The target is the bacterial NADH-dependent phenylglyoxylate dehydrogenase subunit gamma.

Target sequence: MSQYEVTFAGFGGQGVMVAGQLLSYSGIAEDKNVLWIPSYGPEMRGGTAYCTVVISDKRIGSPIINNPQAVCIFNPPSYEKFIPRVKAGGVAIVNSSLITLETDRTDITEIRIPANELAIASGNAKAVNIAMLGAFIGASGVVAYETVKKVLEGKLGKKKNVLEINMRVLEQSCKLAAESVRKGKRL

Starting minibinder sequence: EEIDWVKLTRKILKKLPELYEKAEEKIENGESIEEAIEEVFEDVDEEIYKFYIQPSRKSAILEYFQ

A model of the two together, with the target as the first chain:
Amino acid sequence: MSQYEVTFAGFGGQGVMVAGQLLSYSGIAEDKNVLWIPSYGPEMRGGTAYCTVVISDKRIGSPIINNPQAVCIFNPPSYEKFIPRVKAGGVAIVNSSLITLETDRTDITEIRIPANELAIASGNAKAVNIAMLGAFIGASGVVAYETVKKVLEGKLGKKKNVLEINMRVLEQSCKLAAESVRKGKRL
Amino acid sequence: EEIDWVKLTRKILKKLPELYEKAEEKIENGESIEEAIEEVFEDVDEEIYKFYIQPSRKSAILEYFQ
Repeated sequence: MSQYEVTFAGFGGQGVMVAGQLLSYSGIAEDKNVLWIPSYGPEMRGGTAYCTVVISDKRIGSPIINNPQAVCIFNPPSYEKFIPRVKAGGVAIVNSSLITLETDRTDITEIRIPANELAIASGNAKAVNIAMLGAFIGASGVVAYETVKKVLEGKLGKKKNVLEINMRVLEQSCKLAAESVRKGKRL
Repeated sequence: EEIDWVKLTRKILKKLPELYEKAEEKIENGESIEEAIEEVFEDVDEEIYKFYIQPSRKSAILEYFQ
């Protein structure tokens, strides 16, 4: 496959970095070249945390990604910052629980996922990042869903209740996003 | 020579579980999250420290504990 670049961005504490780590472990499990590059937003009003993951079956030349193919946007400040950066033809996974902002971009696929509601309904309000990750996997297919599932099992296996909840959230969000892409409509 | 970002990513991801566990122990013993991370990551490879622990990136590692 060609190089795939995705930025996860949100508030500190929403699990943004963990989502990027799980994707990175998944790319490594598929024997891909992977970069995980965490960064921190410059203004602390509301706080911005973000990371970029690059996955490729070829050599990755630059760690600096200004225009990723995809973004996963957890909060309103990150929406404003990162939606303009998505490549034409790219994908945006947007947490509709917190984000009512809209874009004038007509050249990207925007998939809105009620990540907080999915997490709360599952019994783990902290599973917002899993919902966002699942939606990204369903929309992009950059790694296989089964690979992500195995990685999650390896990381959470000793916390079986948390694992079961996260697996349900991952599956639900993945299916919702895949269905949205297949229908070719904005949510 | 240029930095091998793929190798560096594999190094940090391989070490993260142990490092987070050690930091959690220090936090339980009363250290601040920042202090625990600095102490636990003190002995990592110099390149890992430079690119993951330095001030502009340390907050990304701290997010795990929030």

None of these binders has been made or assayed, so every structure and every effect on binding is a prediction.

The binder mutation E63L scores below the starting design, which remains the reference. In helix 4, E63 lies against target G12 and M17 and hydrogen bonds to the backbone of G15 and M17. Leucine contacts target M44 and A49 instead. Its side chain cannot form hydrogen bonds, and the new nonpolar contacts apparently fail to repay their loss.

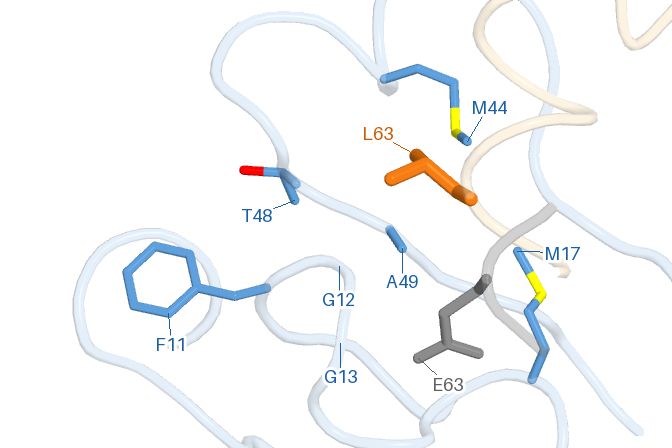
E63L, with the old side chain in gray, the new one in orange, and target residues including G12, M17, M44 and A49 in blue. Only one of the repeated predictions is pictured each time, with dashes for its possible hydrogen bonds; some don't hold up in repeat predictions, and the text doesn't count them.

Together, L13I and S59T are predicted to diminish binding greatly. In the reference, L13 of helix 1 nestles among target Q21, S24, Y25 and W36, while S59 of helix 4 touches target Y40. The mutant cannot be placed reliably on the target. Both new side chains branch at the β-carbon, which helices tend to disfavor, but either could be responsible.

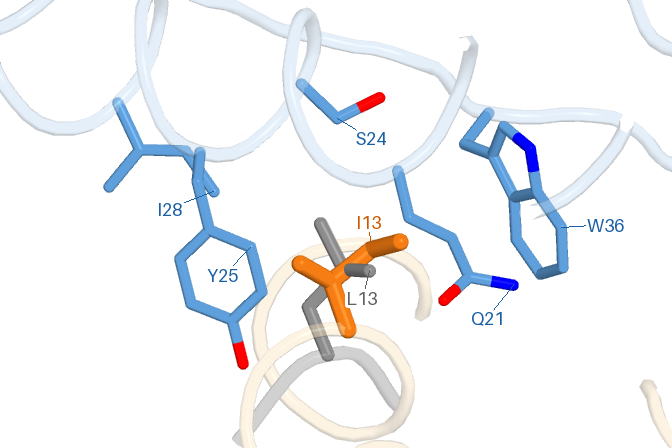
L13I beside target Q21, S24, Y25, I28 and W36.

The mutant carrying S59K and E63T scores above the reference and replaces it. Lysine keeps the contact with target Y40, offering the ring a longer aliphatic stem. Threonine gives up the glutamate's hydrogen bonds and its contact with target M17, but retains G12 and adds Y40 and A49. Those hydrogen bonds are therefore dispensable in this setting. Better packing around Y40 may explain the gain, though neither mutation can take sole credit.

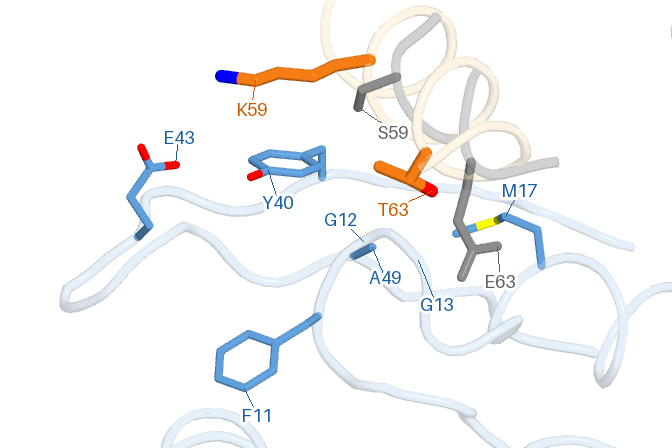
S59K and E63T near target G12, M17, Y40 and A49.

Adding I53K and Q54E is predicted to boost binding, and both are carried forward. Binder position 53 lies in helix 3 and position 54 in the following loop. Neither has a lasting contact with the target before or after mutation, so the contacts do not explain the improvement.

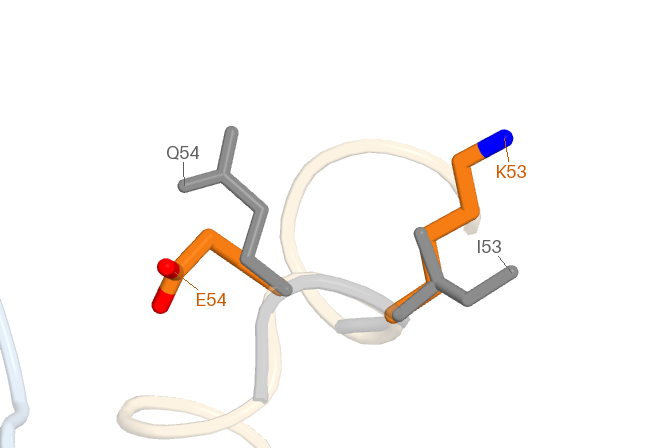
I53K and Q54E, with no target residue close enough to draw.

With R10A and T63G, the binder scores far below the reference. In helix 1, R10 rests on target I28 and hydrogen bonds to the backbone of K32; alanine loses the bond and only grazes I28. Glycine surrenders the threonine's packing against target G12, Y40 and A49, leaving a faint contact with G13. Trimming two separate parts of the interface probably accounts for the loss, and glycine may also loosen helix 4.

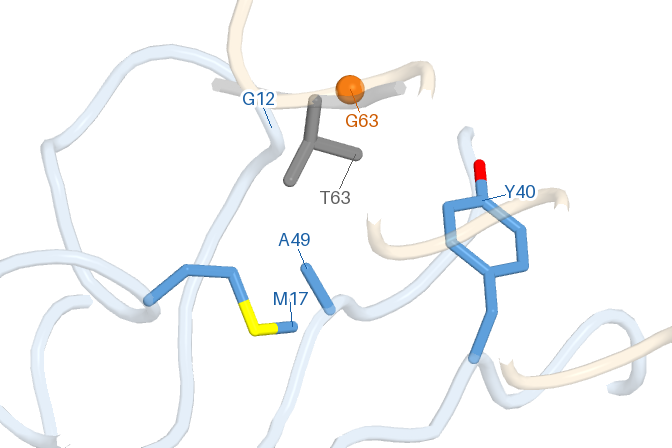
T63G with target G12, M17, Y40 and A49.

A60Y alone is predicted to diminish binding sharply. The alanine methyl group on helix 4 fits against target M17, P38 and S39, whereas tyrosine finds no stable contact. The binder shifts: its Y52 reaches target P38, but its W5, V6 and L13 lose target I37, L35 and W36, respectively. The site seems too tight for an aromatic ring, and the disturbance spreads as far as helix 1.

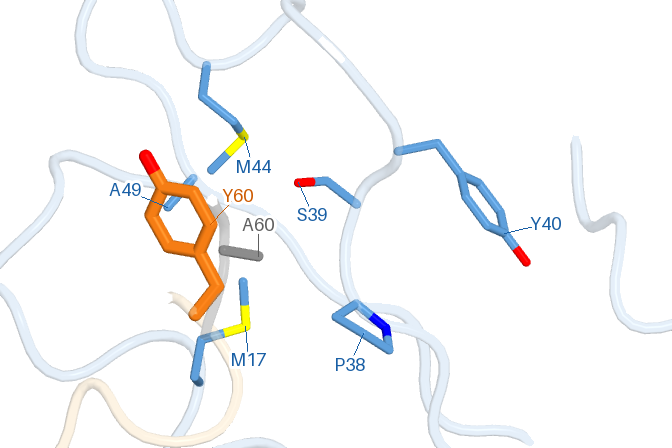
A60Y among target residues including M17, P38, S39 and Y40.

The combination of I12V and R57H scores below the reference. Either residue at position 12 of helix 1 merely brushes target W36, and histidine in helix 4 meets target P38 as arginine does. Nearby, binder S56 gains packing on target S39 but loses its backbone-to-backbone hydrogen bond with Y40, and binder W5 parts from target I37. These indirect losses may matter more than anything at the mutated sites.

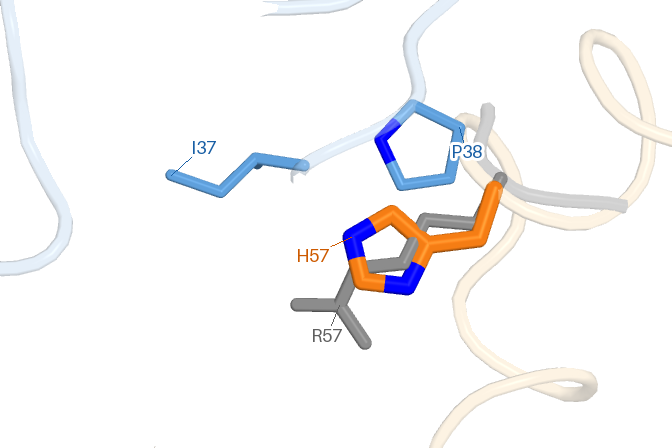
R57H next to target I37 and P38.

Y52F is predicted to boost binding, and this mutant becomes the reference. The tyrosine in helix 3 has no persistent target contact, but phenylalanine settles against target W36. Binder F51 also gains packing on target I37, and binder Y20 on target Q21, although binder L13 loses W36. Removing the hydroxyl plausibly lets the ring sit in nonpolar surroundings without the cost of stripping water from a polar group.

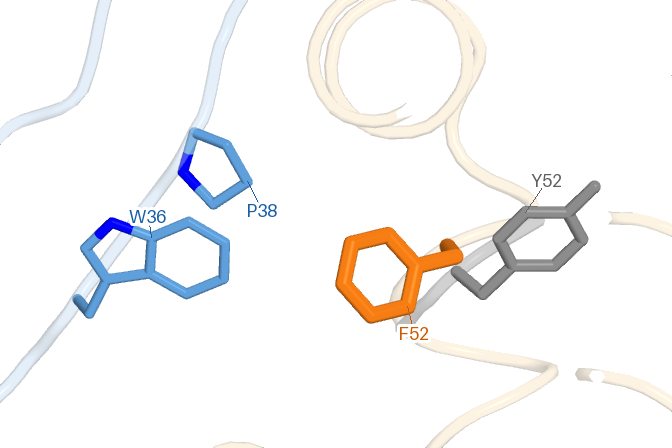
Y52F alongside target W36 and P38.

The E21D mutant scores level with the reference and is not retained. This helix 1 position stays clear of the target with either acid, consistent with little effect from shortening the side chain while keeping its charge.

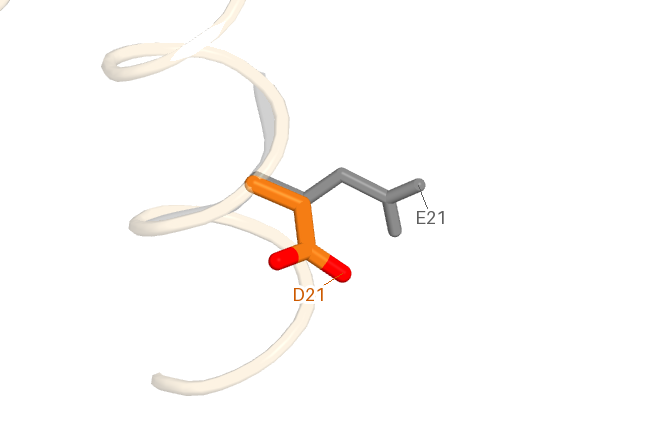
E21D, with no target residue within drawing range.

Pairing T9K with Q66D is predicted to diminish binding severely. T9 in helix 1 lies along target strand residues V34, L35 and W36 and hydrogen bonds to the W36 backbone, while the binder's terminal Q66 only skims target G12 and G13. No dependable bound arrangement emerges for the mutant. T9K is the likelier cause, since a long, charged lysine would struggle to mimic a short hydroxyl side chain held against a strand, but Q66D may contribute.

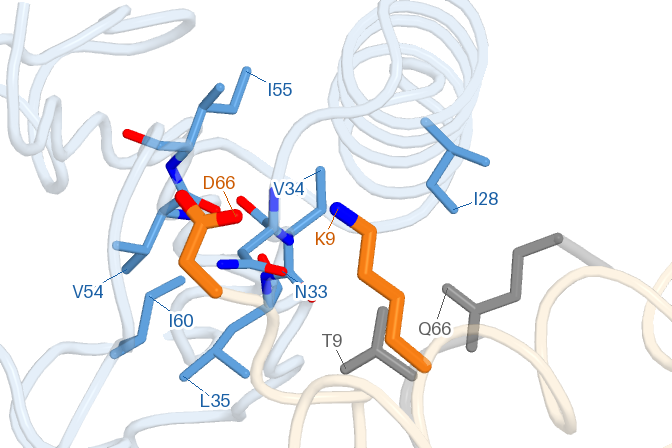
The T9K and Q66D mutant laid onto the reference pose, with target residues including N33, V34, L35 and I60.

The mutant with R10Q and A60V scores far below the reference. Glutamine loses the hydrogen bond to the backbone of target K32 and scarcely reaches I28. Valine keeps the alanine's partners and adds target Y40. Elsewhere, binder L13 regains target W36, but binder Y20 and F51 lose their packing on target Q21 and I37, and binder S56 loses its hydrogen bond to target S39. Extra bulk at position 60 may unsettle these contacts, although its effect cannot be separated from the missing arginine.

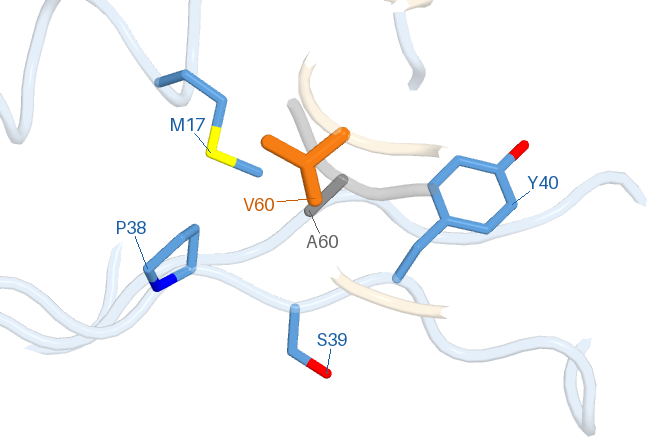
A60V against target M17, P38, S39 and Y40.

A60P with Q66Y is predicted to diminish binding by a wide margin. Proline holds none of the alanine's contacts, and the terminal tyrosine only brushes target G13. Binder W5 and F51 both lose target I37, and the hydrogen bond from binder S56 to target S39 disappears. Proline lacks the amide hydrogen that a helical backbone uses, so distortion of helix 4 is a reasonable suspicion.

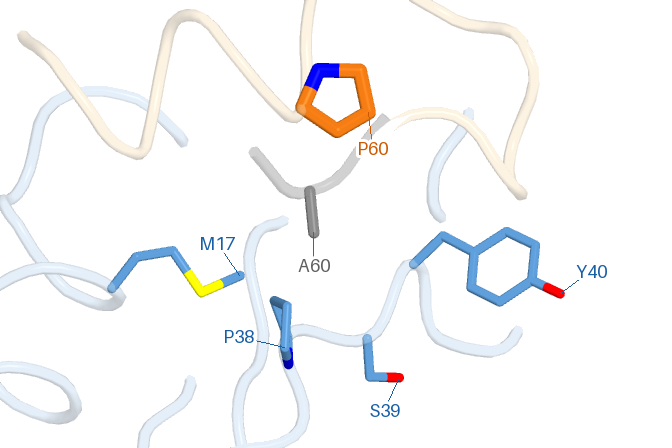
A60P and neighboring target M17, P38, S39 and Y40.

When F52W accompanies K59D, the binder scores below the reference. Tryptophan keeps target W36 and adds P38, aspartate still touches target Y40, and binder L13 recovers W36. Broader contact thus does not guarantee a better prediction. A short carboxylate may suit the Y40 ring poorly, or the larger indole may fit awkwardly; the contacts do not settle the matter.

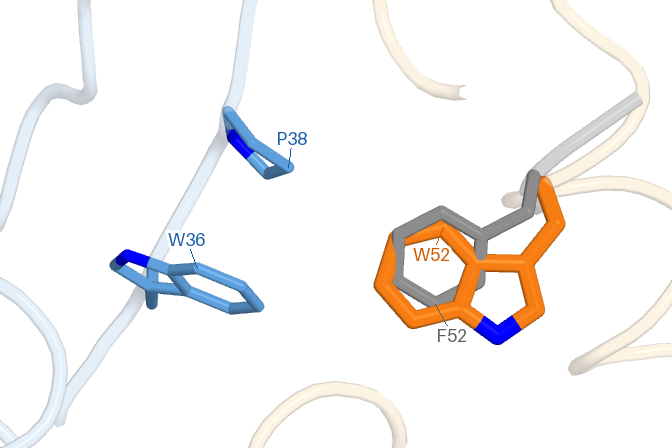
F52W beside target W36 and P38.

L13F and K59R together leave predicted binding about unchanged, and the reference stands. Phenylalanine preserves the leucine's contacts and adds target I28 and W36, while arginine stays on target Y40. Binder R10 gains a salt bridge with target D31, but binder T9, I12 and L16 all lose their packing on W36. The larger ring appears to take over contact from its neighbors, so that gains and losses roughly cancel.

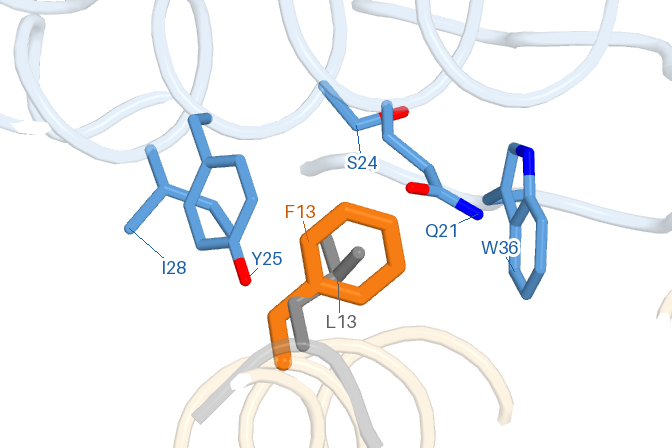
L13F amid target Q21, S24, Y25, I28 and W36.

K58F scores on a par with the reference and is set aside. Although its neighbors in helix 4 reach the target, position 58 makes no sustained contact as lysine or phenylalanine. The added ring apparently has no target surface to cover.

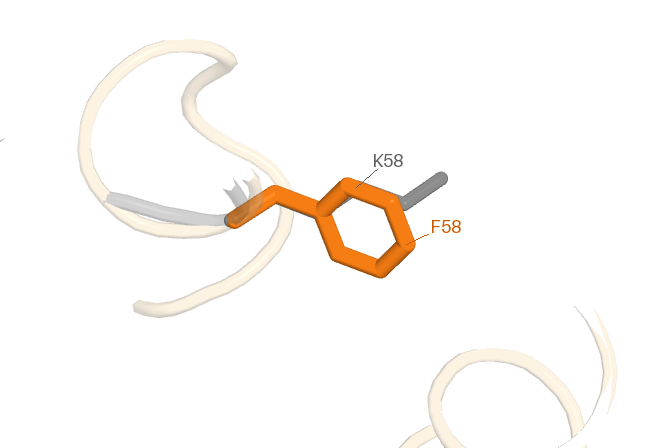
K58F, with no target residue near enough to show.

The mutations L16M and Y20F, both in helix 1, are predicted to diminish binding. L16 spans target Q21 and W36, whereas methionine keeps only W36. Phenylalanine loses the tyrosine's hydrogen bond to Q21 and hardly touches that residue, and binder T63 loses target G12. A looser hold on Q21 is the probable cause. Unlike the hydroxyl removed at binder position 52, this one has a polar partner on the target.

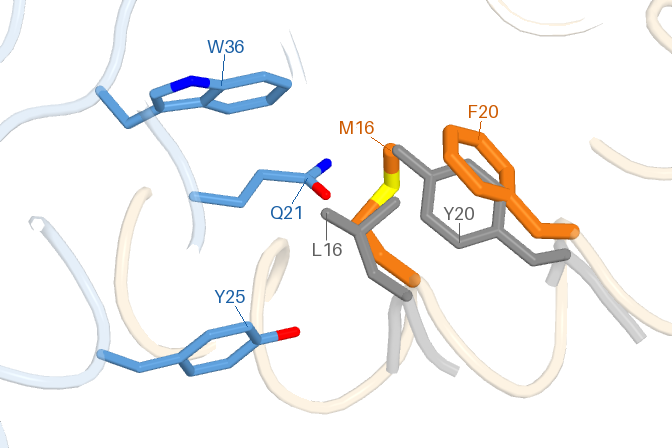
L16M and Y20F near target Q21, Y25 and W36.

Combining T9Y with A60P gives a mutant that scores far below the reference. Its position on the target is too uncertain to assign contacts. Tyrosine puts a large ring where threonine fits against the target strand and bonds to the W36 backbone, while proline may distort the helix facing target M17, P38 and S39. Either change could be enough.

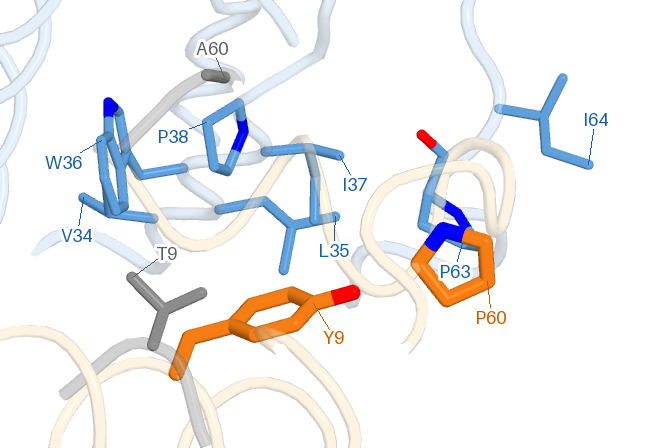
The T9Y and A60P mutant overlaid on the reference pose, with target residues including V34, L35, W36, I37 and P38.

K59I makes no appreciable difference to predicted binding and is not adopted. Isoleucine leans on target Y40 as lysine does, and binder L13 regains target W36. A positive charge seems unnecessary here, and the lysine may serve mainly through its hydrocarbon stem.

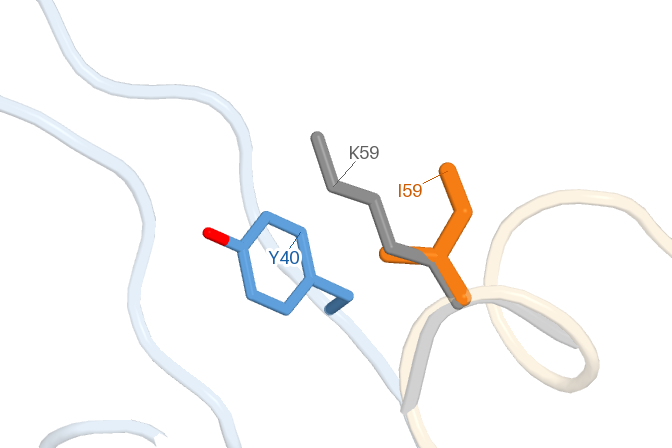
K59I next to target Y40.

The best design overall carries Y52F, I53K, Q54E, S59K and E63T. It scores far above the starting design, and its interface is predicted with confidence.

Final sequence: EEIDWVKLTRKILKKLPELYEKAEEKIENGESIEEAIEEVFEDVDEEIYKFFKEPSRKKAILTYFQ

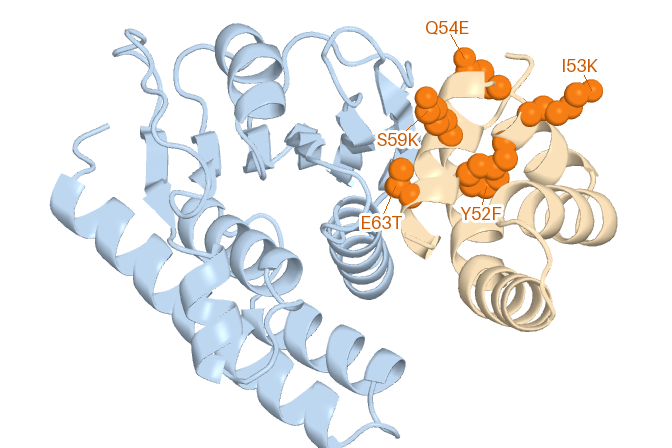
The whole final complex, with the target in pale blue, the binder in pale orange and the side chains that differ from the start as orange spheres.

The predictions favor a binder that covers the target's strand residues from N33 to Y40 and the adjacent helix. On binder helix 1, they favor a compact hydrogen-bonding T9 against the backbone of target W36, and a long R10 reaching the backbone of target K32. Binder W5 and V6 supply nonpolar packing around target L35, while binder L16 and the hydroxyl-bearing Y20 hold target Q21. Binder position 13 suits leucine and appears to tolerate phenylalanine. These preferences rest on modelled contacts and paired mutations, so their individual weights are uncertain.

On binder helices 3 and 4, the favored arrangement has phenylalanines at 51 and 52 over target W36, I37 and P38, a serine at 56 hydrogen bonding to target S39 and Y40, and a small alanine at 60. Target Y40 is best served by a side chain with ample aliphatic surface at binder position 59, together with threonine at 63. The binder pair K53 and E54 is also favored, without steady target contact. The predictions argue against bulk or proline at binder position 60, large residues at 9, and combinations that shorten R10, strip the side chain from 63 or weaken the hold on target Q21.